# Nanobody design against a Neisseria gonorrhoeae Cro/CI family transcriptional regulator

Target sequence: MDYVTVAAAWAREKLGGNLNKIQVITARGDSMEPTIENGDVMFVDTAVEAFDGDGLYLLWYIDGLKAKRLQSTVGGGLMIISDNSSYRTETVRGEDLNAVRIIGRIRGAWRLSQF

Starting nanobody, numbered sequentially: QVKLQESGGGLVQPGGSLRLSCASSVPLSEFLTLGWYRQAPGKQRELVAGIIGYDIPVYADSVKGRFTISRDDAKNTVFLQMNSLTTEDTAVYYCNAGRDADASGYRYWGQGTQVTVSS

Backbone model:
């Protein structure tokens, strides 16, 4: 993992005001296609350490880091959604919520097209 | 080829401290994540502490405030400082590293080091 340098005004507009908590992480895999594609550069707000509303999150599963969409349910559980429909949605509740650690909220992604 | 080797485990009394070390055969900067997991008898392996990127720590709730993960890039070594140990911290502790944020990523594991907390 390396650094990217961007204009501060652009970063505040797109990512919010607390830029020292934003981490730049390259996505691998296809589970969030087309929303996040393999090789996209994700901007992760690590000040968010718990679920704070429906959206995209970086999660630390027991078997590694994964980008997923989280959505609350009326029954008090949490849906873990891959935007690629080839992947199953998981619903976790109760003690199973401890199997997933929220690392941060994904605020945006940057796609570099190679020519 | 990546190799991870843990050391520093052992027997300790409740309330005591241990420092675990994990030596990497490659520079730590090659990894997106560095972490410590543990597995107690009859339980699933769980994340104890991790570092994402250069310096963003993550801790399990059960160890927050007692354990500190750190890295020394000059020594290619990750540390876990464990303070105020209780018998519930007894487990095999595994060092772990990964290069990717998603499922096809390579995760590298050490062989584990036993930590036993008993009076």
């Amino acid at each position: 993992m390396d650094y990217v340098t961007v204009a501060a005004a652009w970063a505040r507009e797109k990512l919010g005001g607390n830029l020292n908590k934003i981490q730049v992480i390259t996505a691998r895999g296809d589970s969030m296609e087309p929303t996040i594609e393999n090789g996209d550069v994700m901007f992760v707000d690590t000040a968010v350490e718990a679920f704070d509303g429906d959206g995209l999150y970086l999660l630390w599963y027991i078997d590694g880091l994964k980008a997923k969409r989280l959505q609350s349910t009326v029954g008090g559980g949490l849906m873990i959604i891959s935007d690629n429909s080839s992947y199953r949605t998981e619903t976790v509740r109760g003690e199973d919520l401890n199997a997933v650690r929220i690392i941060g909220r994904i605020r945006g992604a940057w796609r570099l097209s190679q020519f | 080829q990546v190799k991870l080797q843990e050391s520093g485990g052992g027997l300790v009394q409740p309330g005591g401290s241990l420092r675990l070390s994990c030596a990497s055969s490659v520079p730590l900067s090659e990894f997106l994540t560095l972490g410590w997991y543990r597995q107690a008898p009859g339980k699933q392996r769980e994340l104890v502490a991790g570092i994402i990127g250069y310096d963003i720590p993550v801790y399990a709730d059960s160890v927050k405030g007692r354990f500190t993960i750190s890295r020394d890039d000059a020594k290619n070594t990750v540390f876990l400082q464990m303070n105020s140990l209780t018998t519930e911290d007894t487990a095999v502790y595994y060092c772990n590293a990964g290069r990717d944020a998603d499922a096809s990523g390579y995760r590298y594991w050490g062989q584990g080091t036993q930590v036993t907390v008993s009076s």

All structures and binding outcomes here were computed, not measured.

Step 1. L32F/G50Y/G53E changed nanobody L32, which packed against target I25 and L65, and two glycines that grazed target W60 and M1, respectively. The substitutions weakened predicted affinity. No reliable pose emerged; three larger side chains may have crowded the interface.

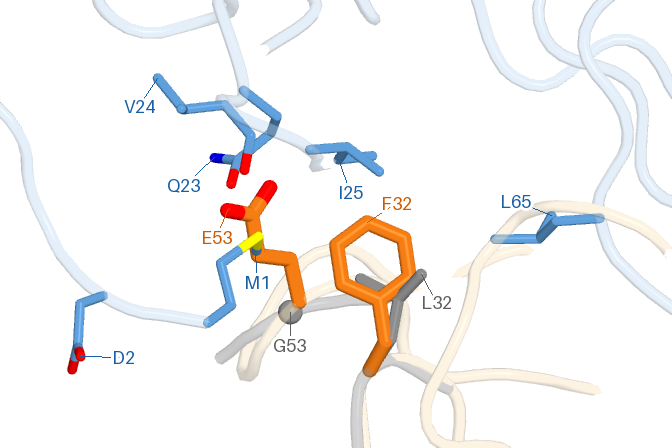
L32F and G53E, overlaid on the earlier pose near target M1, Q23, I25 and L65, with old side chains gray, new ones orange and target residues blue. In every panel, a dashed line is a polar contact in that particular model; only those that persist from model to model count as bonds in the text.

Step 2. S29K/G50I/V58A was also built from the starting design, where S29 made no steady contact, G50 grazed target W60, and V58 rested on target W60, R101 and I103. The variant was the weaker predicted binder. It could not be placed confidently, perhaps because of bulk at 50 or lost packing at 58.

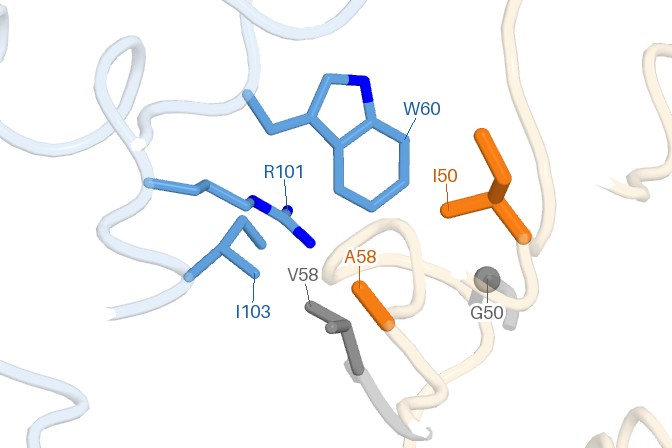
V58A and G50I beside target W60, R101 and I103.

Step 3. G53F replaced a CDR2 glycine that only brushed target M1. Judged against the starting design, the modelled hold was firmer, and this became the working design. F53 packed against target Q23, I25, T46 and L58, probably covering a largely nonpolar patch that glycine had left unused.

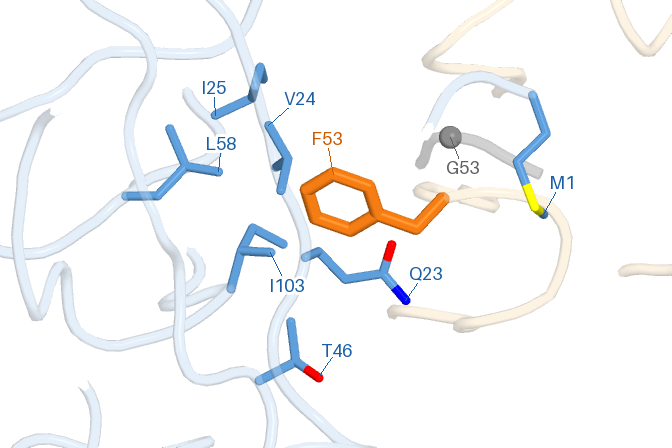
G53F among target Q23, I25, T46 and L58.

Step 4. L32A/F53I/D102S altered L32 on target I25 and L65, F53 in its patch, and D102 against target R28. Predicted binding dropped sharply. No dependable pose remained, plausibly because three contacting side chains shrank at once.

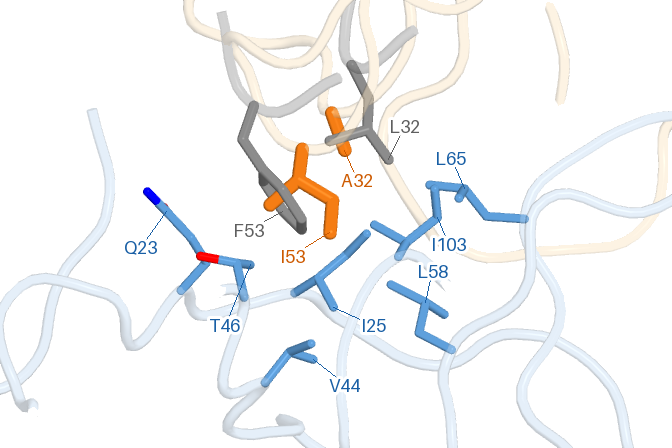
F53I and L32A near target Q23, I25, L58 and L65.

Step 5. I52V/A101V changed I52, on target W60, L65 and I103, and CDR3 residue A101, on target I25 and L65. The nanobody was then expected to grip more tightly, and both substitutions were carried forward. V52 kept the same partners, while V101 added packing on target L58 and K66. Nanobody Y37 and R107 gained contacts with target D63, though D102 stopped packing on R28. Fuller hydrophobic packing at 101 was the likely reason, but neither substitution was tested alone.

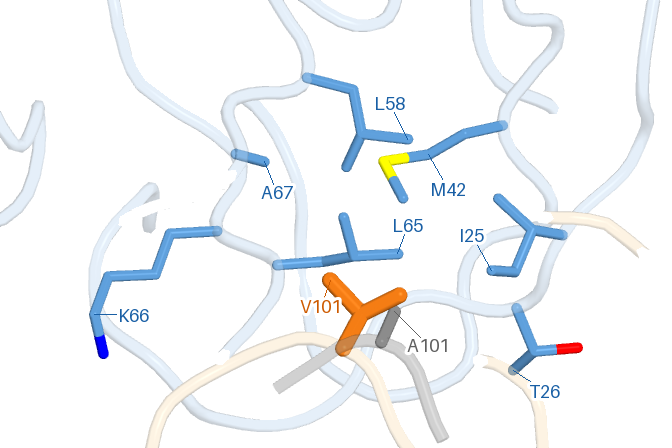
A101V with target I25, L58, L65 and K66.

Step 6. G50K/I51S changed two CDR2 residues that lightly touched target W60. In the computational screen, the pair was predicted to weaken binding greatly. No trustworthy pose was found. Lysine may have had no room beside the tryptophan, or serine may have loosened the nanobody's own packing.

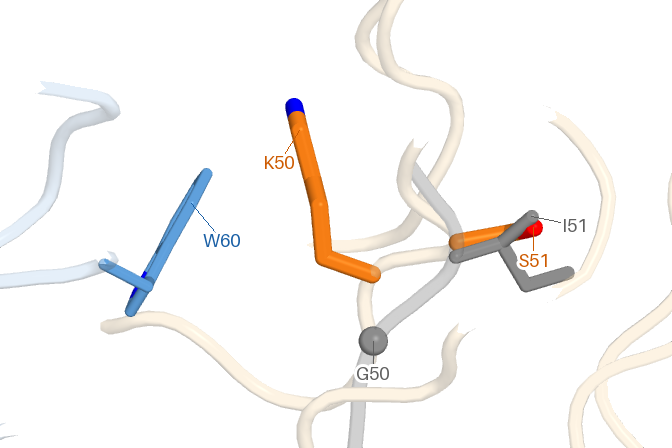
G50K and I51S next to target W60.

Step 7. I56L/N96D/V101I changed I56 on target T46, N96 with no steady contact, and V101 on target I25, L58, L65 and K66. Predicted affinity stayed about as it was, and the variant was not kept. L56 held T46, D96 stayed uninvolved, and I101 traded K66 for target A27 and R28. Nanobody D102 regained R28 but lost its backbone hydrogen bond to L65, while Y37 and V52 each lost a contact. Gains and losses apparently cancelled.

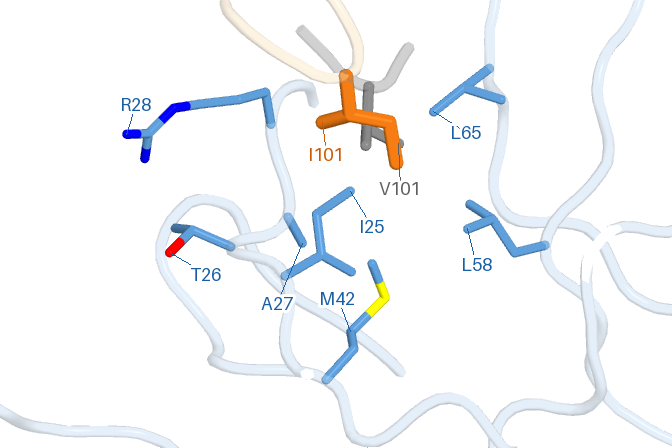
V101I with target I25, A27, R28, L58 and L65.

Step 8. T33F/F53W/V58T was built from the working design, where T33 touched target W60 and L65, V58 touched W60, and F53 lay on target Q23, I25, T46, L58 and I103. As modelled, it was neither stronger nor weaker, and was set aside. F33 added target G64, T58 added I103, and W53 added target V44 and a hydrogen bond to the V24 backbone. These extra contacts did not explain the level result.

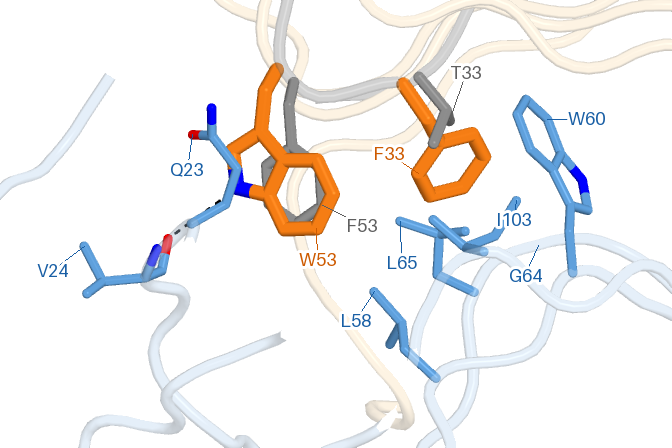
F53W and T33F with target Q23, V24, W60, G64 and L65.

Step 9. V52R replaced the valine lying on target W60, L65 and I103. Against the working design, the computed hold was far looser. No convincing pose survived, probably because a long, charged side chain could not be buried among those hydrophobic residues.

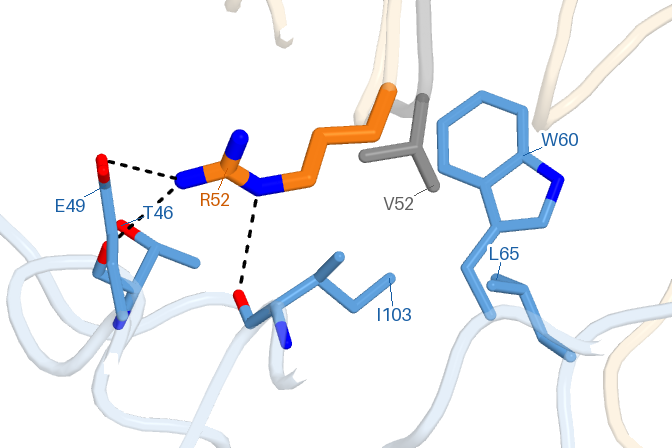
V52R near target W60, L65 and I103.

Step 10. V52I/V58G changed V52, on target W60, L65 and I103, and V58, on W60. Modelled binding fell steeply. I52 kept all three partners, but G58 left W60 and merely grazed target R101, and nanobody Y37 lost target D63. Since isoleucine had served at 52 before, removing the side chain at 58 was the likelier cause.

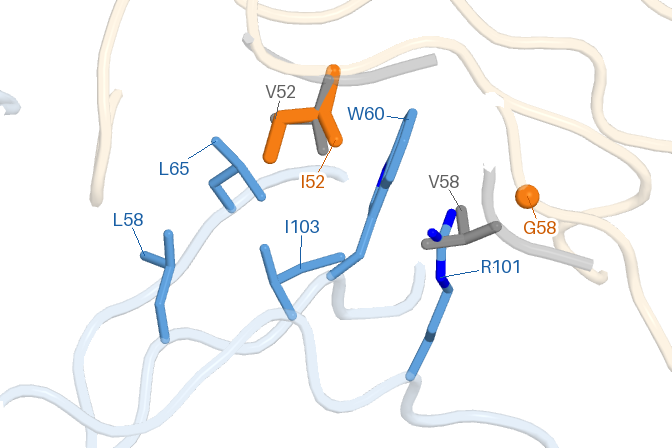
V52I and V58G with target W60, L65, R101 and I103.

Step 11. I51V/I56E changed I51, which brushed target W60, and I56, which packed on target T46. With these in place, the predicted grip was much looser. V51 still brushed W60, but E56 found no steady partner. Nanobody L32 lost target I25, while V101 picked up target M42. Leucine had been tolerated at 56, suggesting that this position preferred a hydrophobic side chain to a charge.

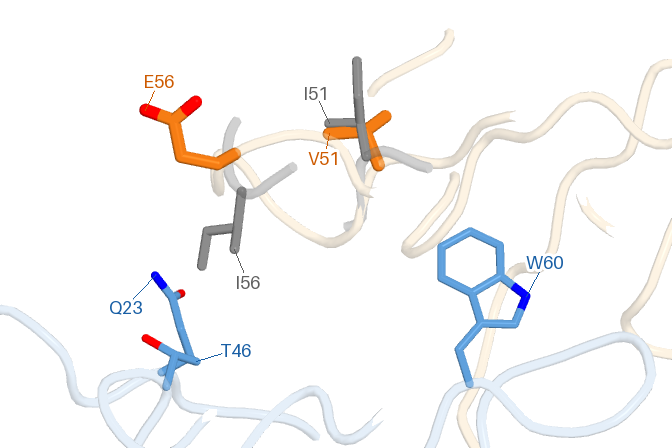
I56E and I51V near target Q23, T46 and W60.

Step 12. F53R/V101P replaced two residues that both packed on target I25 and L58, among others. The screen predicted weaker binding. R53 formed a salt bridge with target D2 and hydrogen bonds to the M1 and V24 backbones. P101 packed only on target R28, and nanobody D102 lost its backbone bond to L65. The new polar contacts seemingly could not repay the lost packing and backbone pairing.

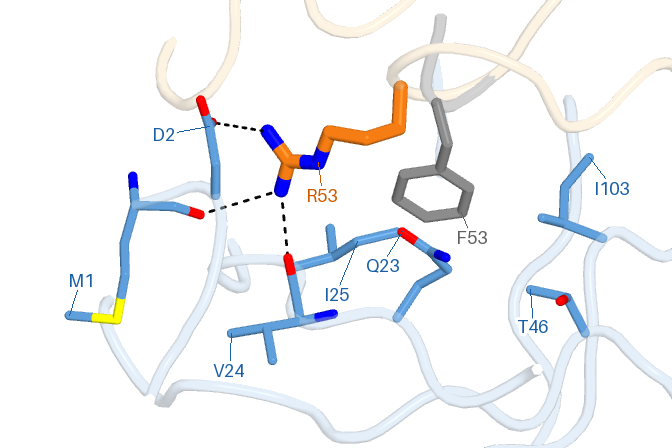
F53R with target M1, D2, V24 and I25.

Step 13. F53Y/R107K altered F53 in its patch and R107, which met target D63 through packing, a salt bridge and a hydrogen bond to its backbone. The pair lowered predicted affinity. K107 kept both polar links, but Y53 packed only on target M1 and Q23, and nanobody V101 lost target I25. The added hydroxyl may have kept the ring out of the nonpolar patch.

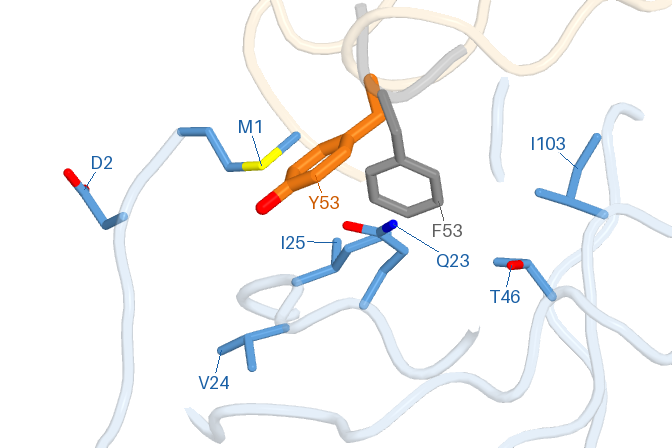
F53Y with target M1, Q23, I25 and T46.

Step 14. T33V/F53Q/A103P changed T33 on target W60 and L65, F53 in its patch, and A103, which grazed target K66. The variant was a much weaker predicted binder than the working design. V33 lost W60, P103 made no steady contact, and Q53 had only target I25 and a hydrogen bond to the V24 backbone. Nanobody I56 and V101 also lost contacts, so thinner packing probably accounted for the result.

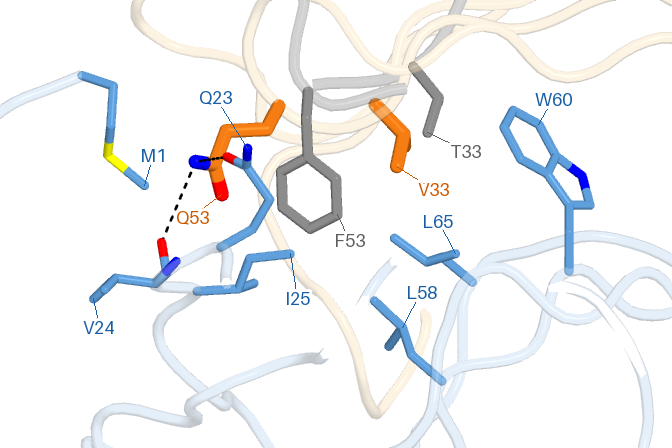
F53Q and T33V with target V24, I25, W60 and L65.

Step 15. G50R/F53Y/Y59V changed G50 near target W60, F53 in its patch, and Y59, which lightly touched target R101. The modelled hold was far looser than the working design's. The pose was unresolved, as with every replacement of G50. This suggested little room there, although that position was never changed alone.

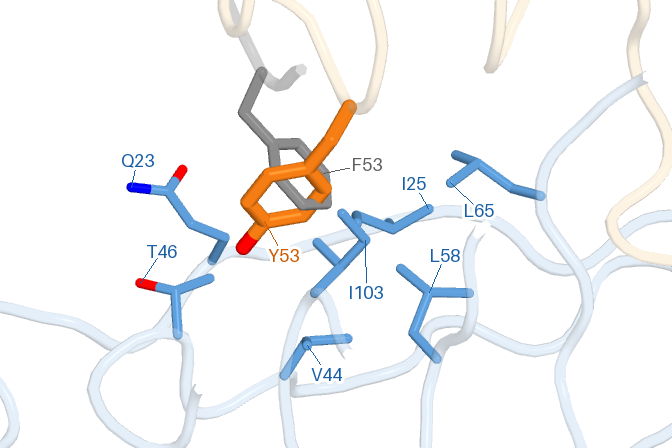
F53Y near target Q23, I25, T46 and L58.

Step 16. V58L lengthened the nanobody side chain resting on target W60. Predicted binding stayed level, and valine was retained. The leucine likewise packed on W60, so its extra carbon apparently added nothing.

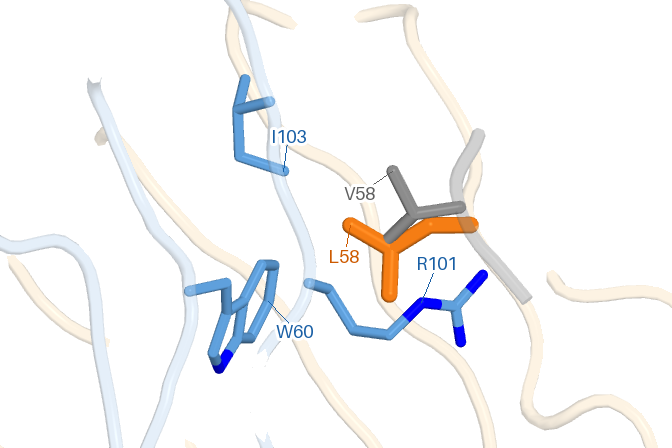
V58L beside target W60, R101 and I103.

Step 17. P57T/G105Y/R107N changed P57 and G105, neither in steady contact, and R107, with its several links to target D63. The resulting nanobody was predicted to grip more tightly and became the working design. T57 and Y105 made no steady contacts, and N107 kept only the hydrogen bond to the D63 backbone. These contacts did not explain the gain, and no single substitution could be credited.

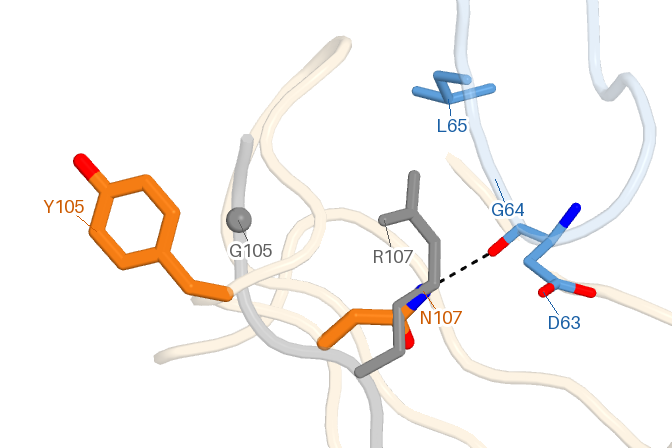
R107N and G105Y near target D63, G64 and L65.

The best design overall carried I52V/G53F/P57T/A101V/G105Y/R107N. It was predicted to bind far better than the starting design, with a moderately confident interface.

Final sequence: QVKLQESGGGLVQPGGSLRLSCASSVPLSEFLTLGWYRQAPGKQRELVAGIVFYDITVYADSVKGRFTISRDDAKNTVFLQMNSLTTEDTAVYYCNAGRDVDASYYNYWGQGTQVTVSS

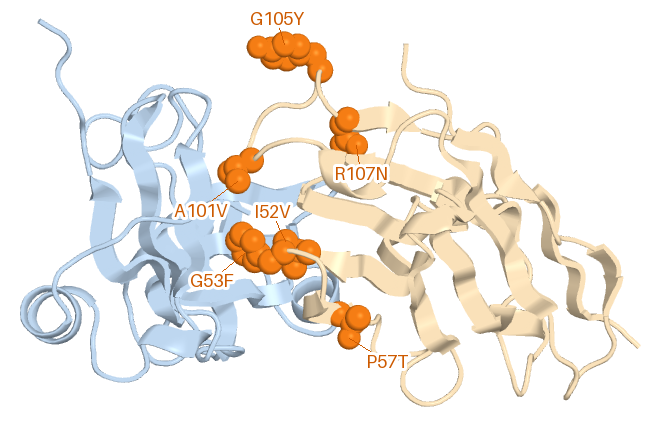
The final complex, with the target pale blue, the nanobody pale orange and side chains that differ from the start as orange spheres.

The predictions favored close packing over target I25, L58, W60, L65 and I103. On the nanobody, that meant phenylalanine at 53 (tryptophan was tolerated), valine or isoleucine at 52 and 101, leucine at 32, isoleucine or leucine at 56, and valine, leucine or threonine at 58, with T33 and L47 also resting on target W60.

Polar contacts bordered this core. Nanobody D100 formed a salt bridge with target R28, while D102 bonded to target S31, K66 and the L65 backbone. Framework residues Y37, R45 and W109 surrounded target D63, with R45 supplying a salt bridge, so position 107 did not appear to need a charge.

The predictions most clearly disfavored arginine at nanobody position 52. From combined substitutions, they also argued against replacing G50, shrinking 32 or 58, a charge at 56, proline at 101, and isoleucine, tyrosine, glutamine or charged residues at 53.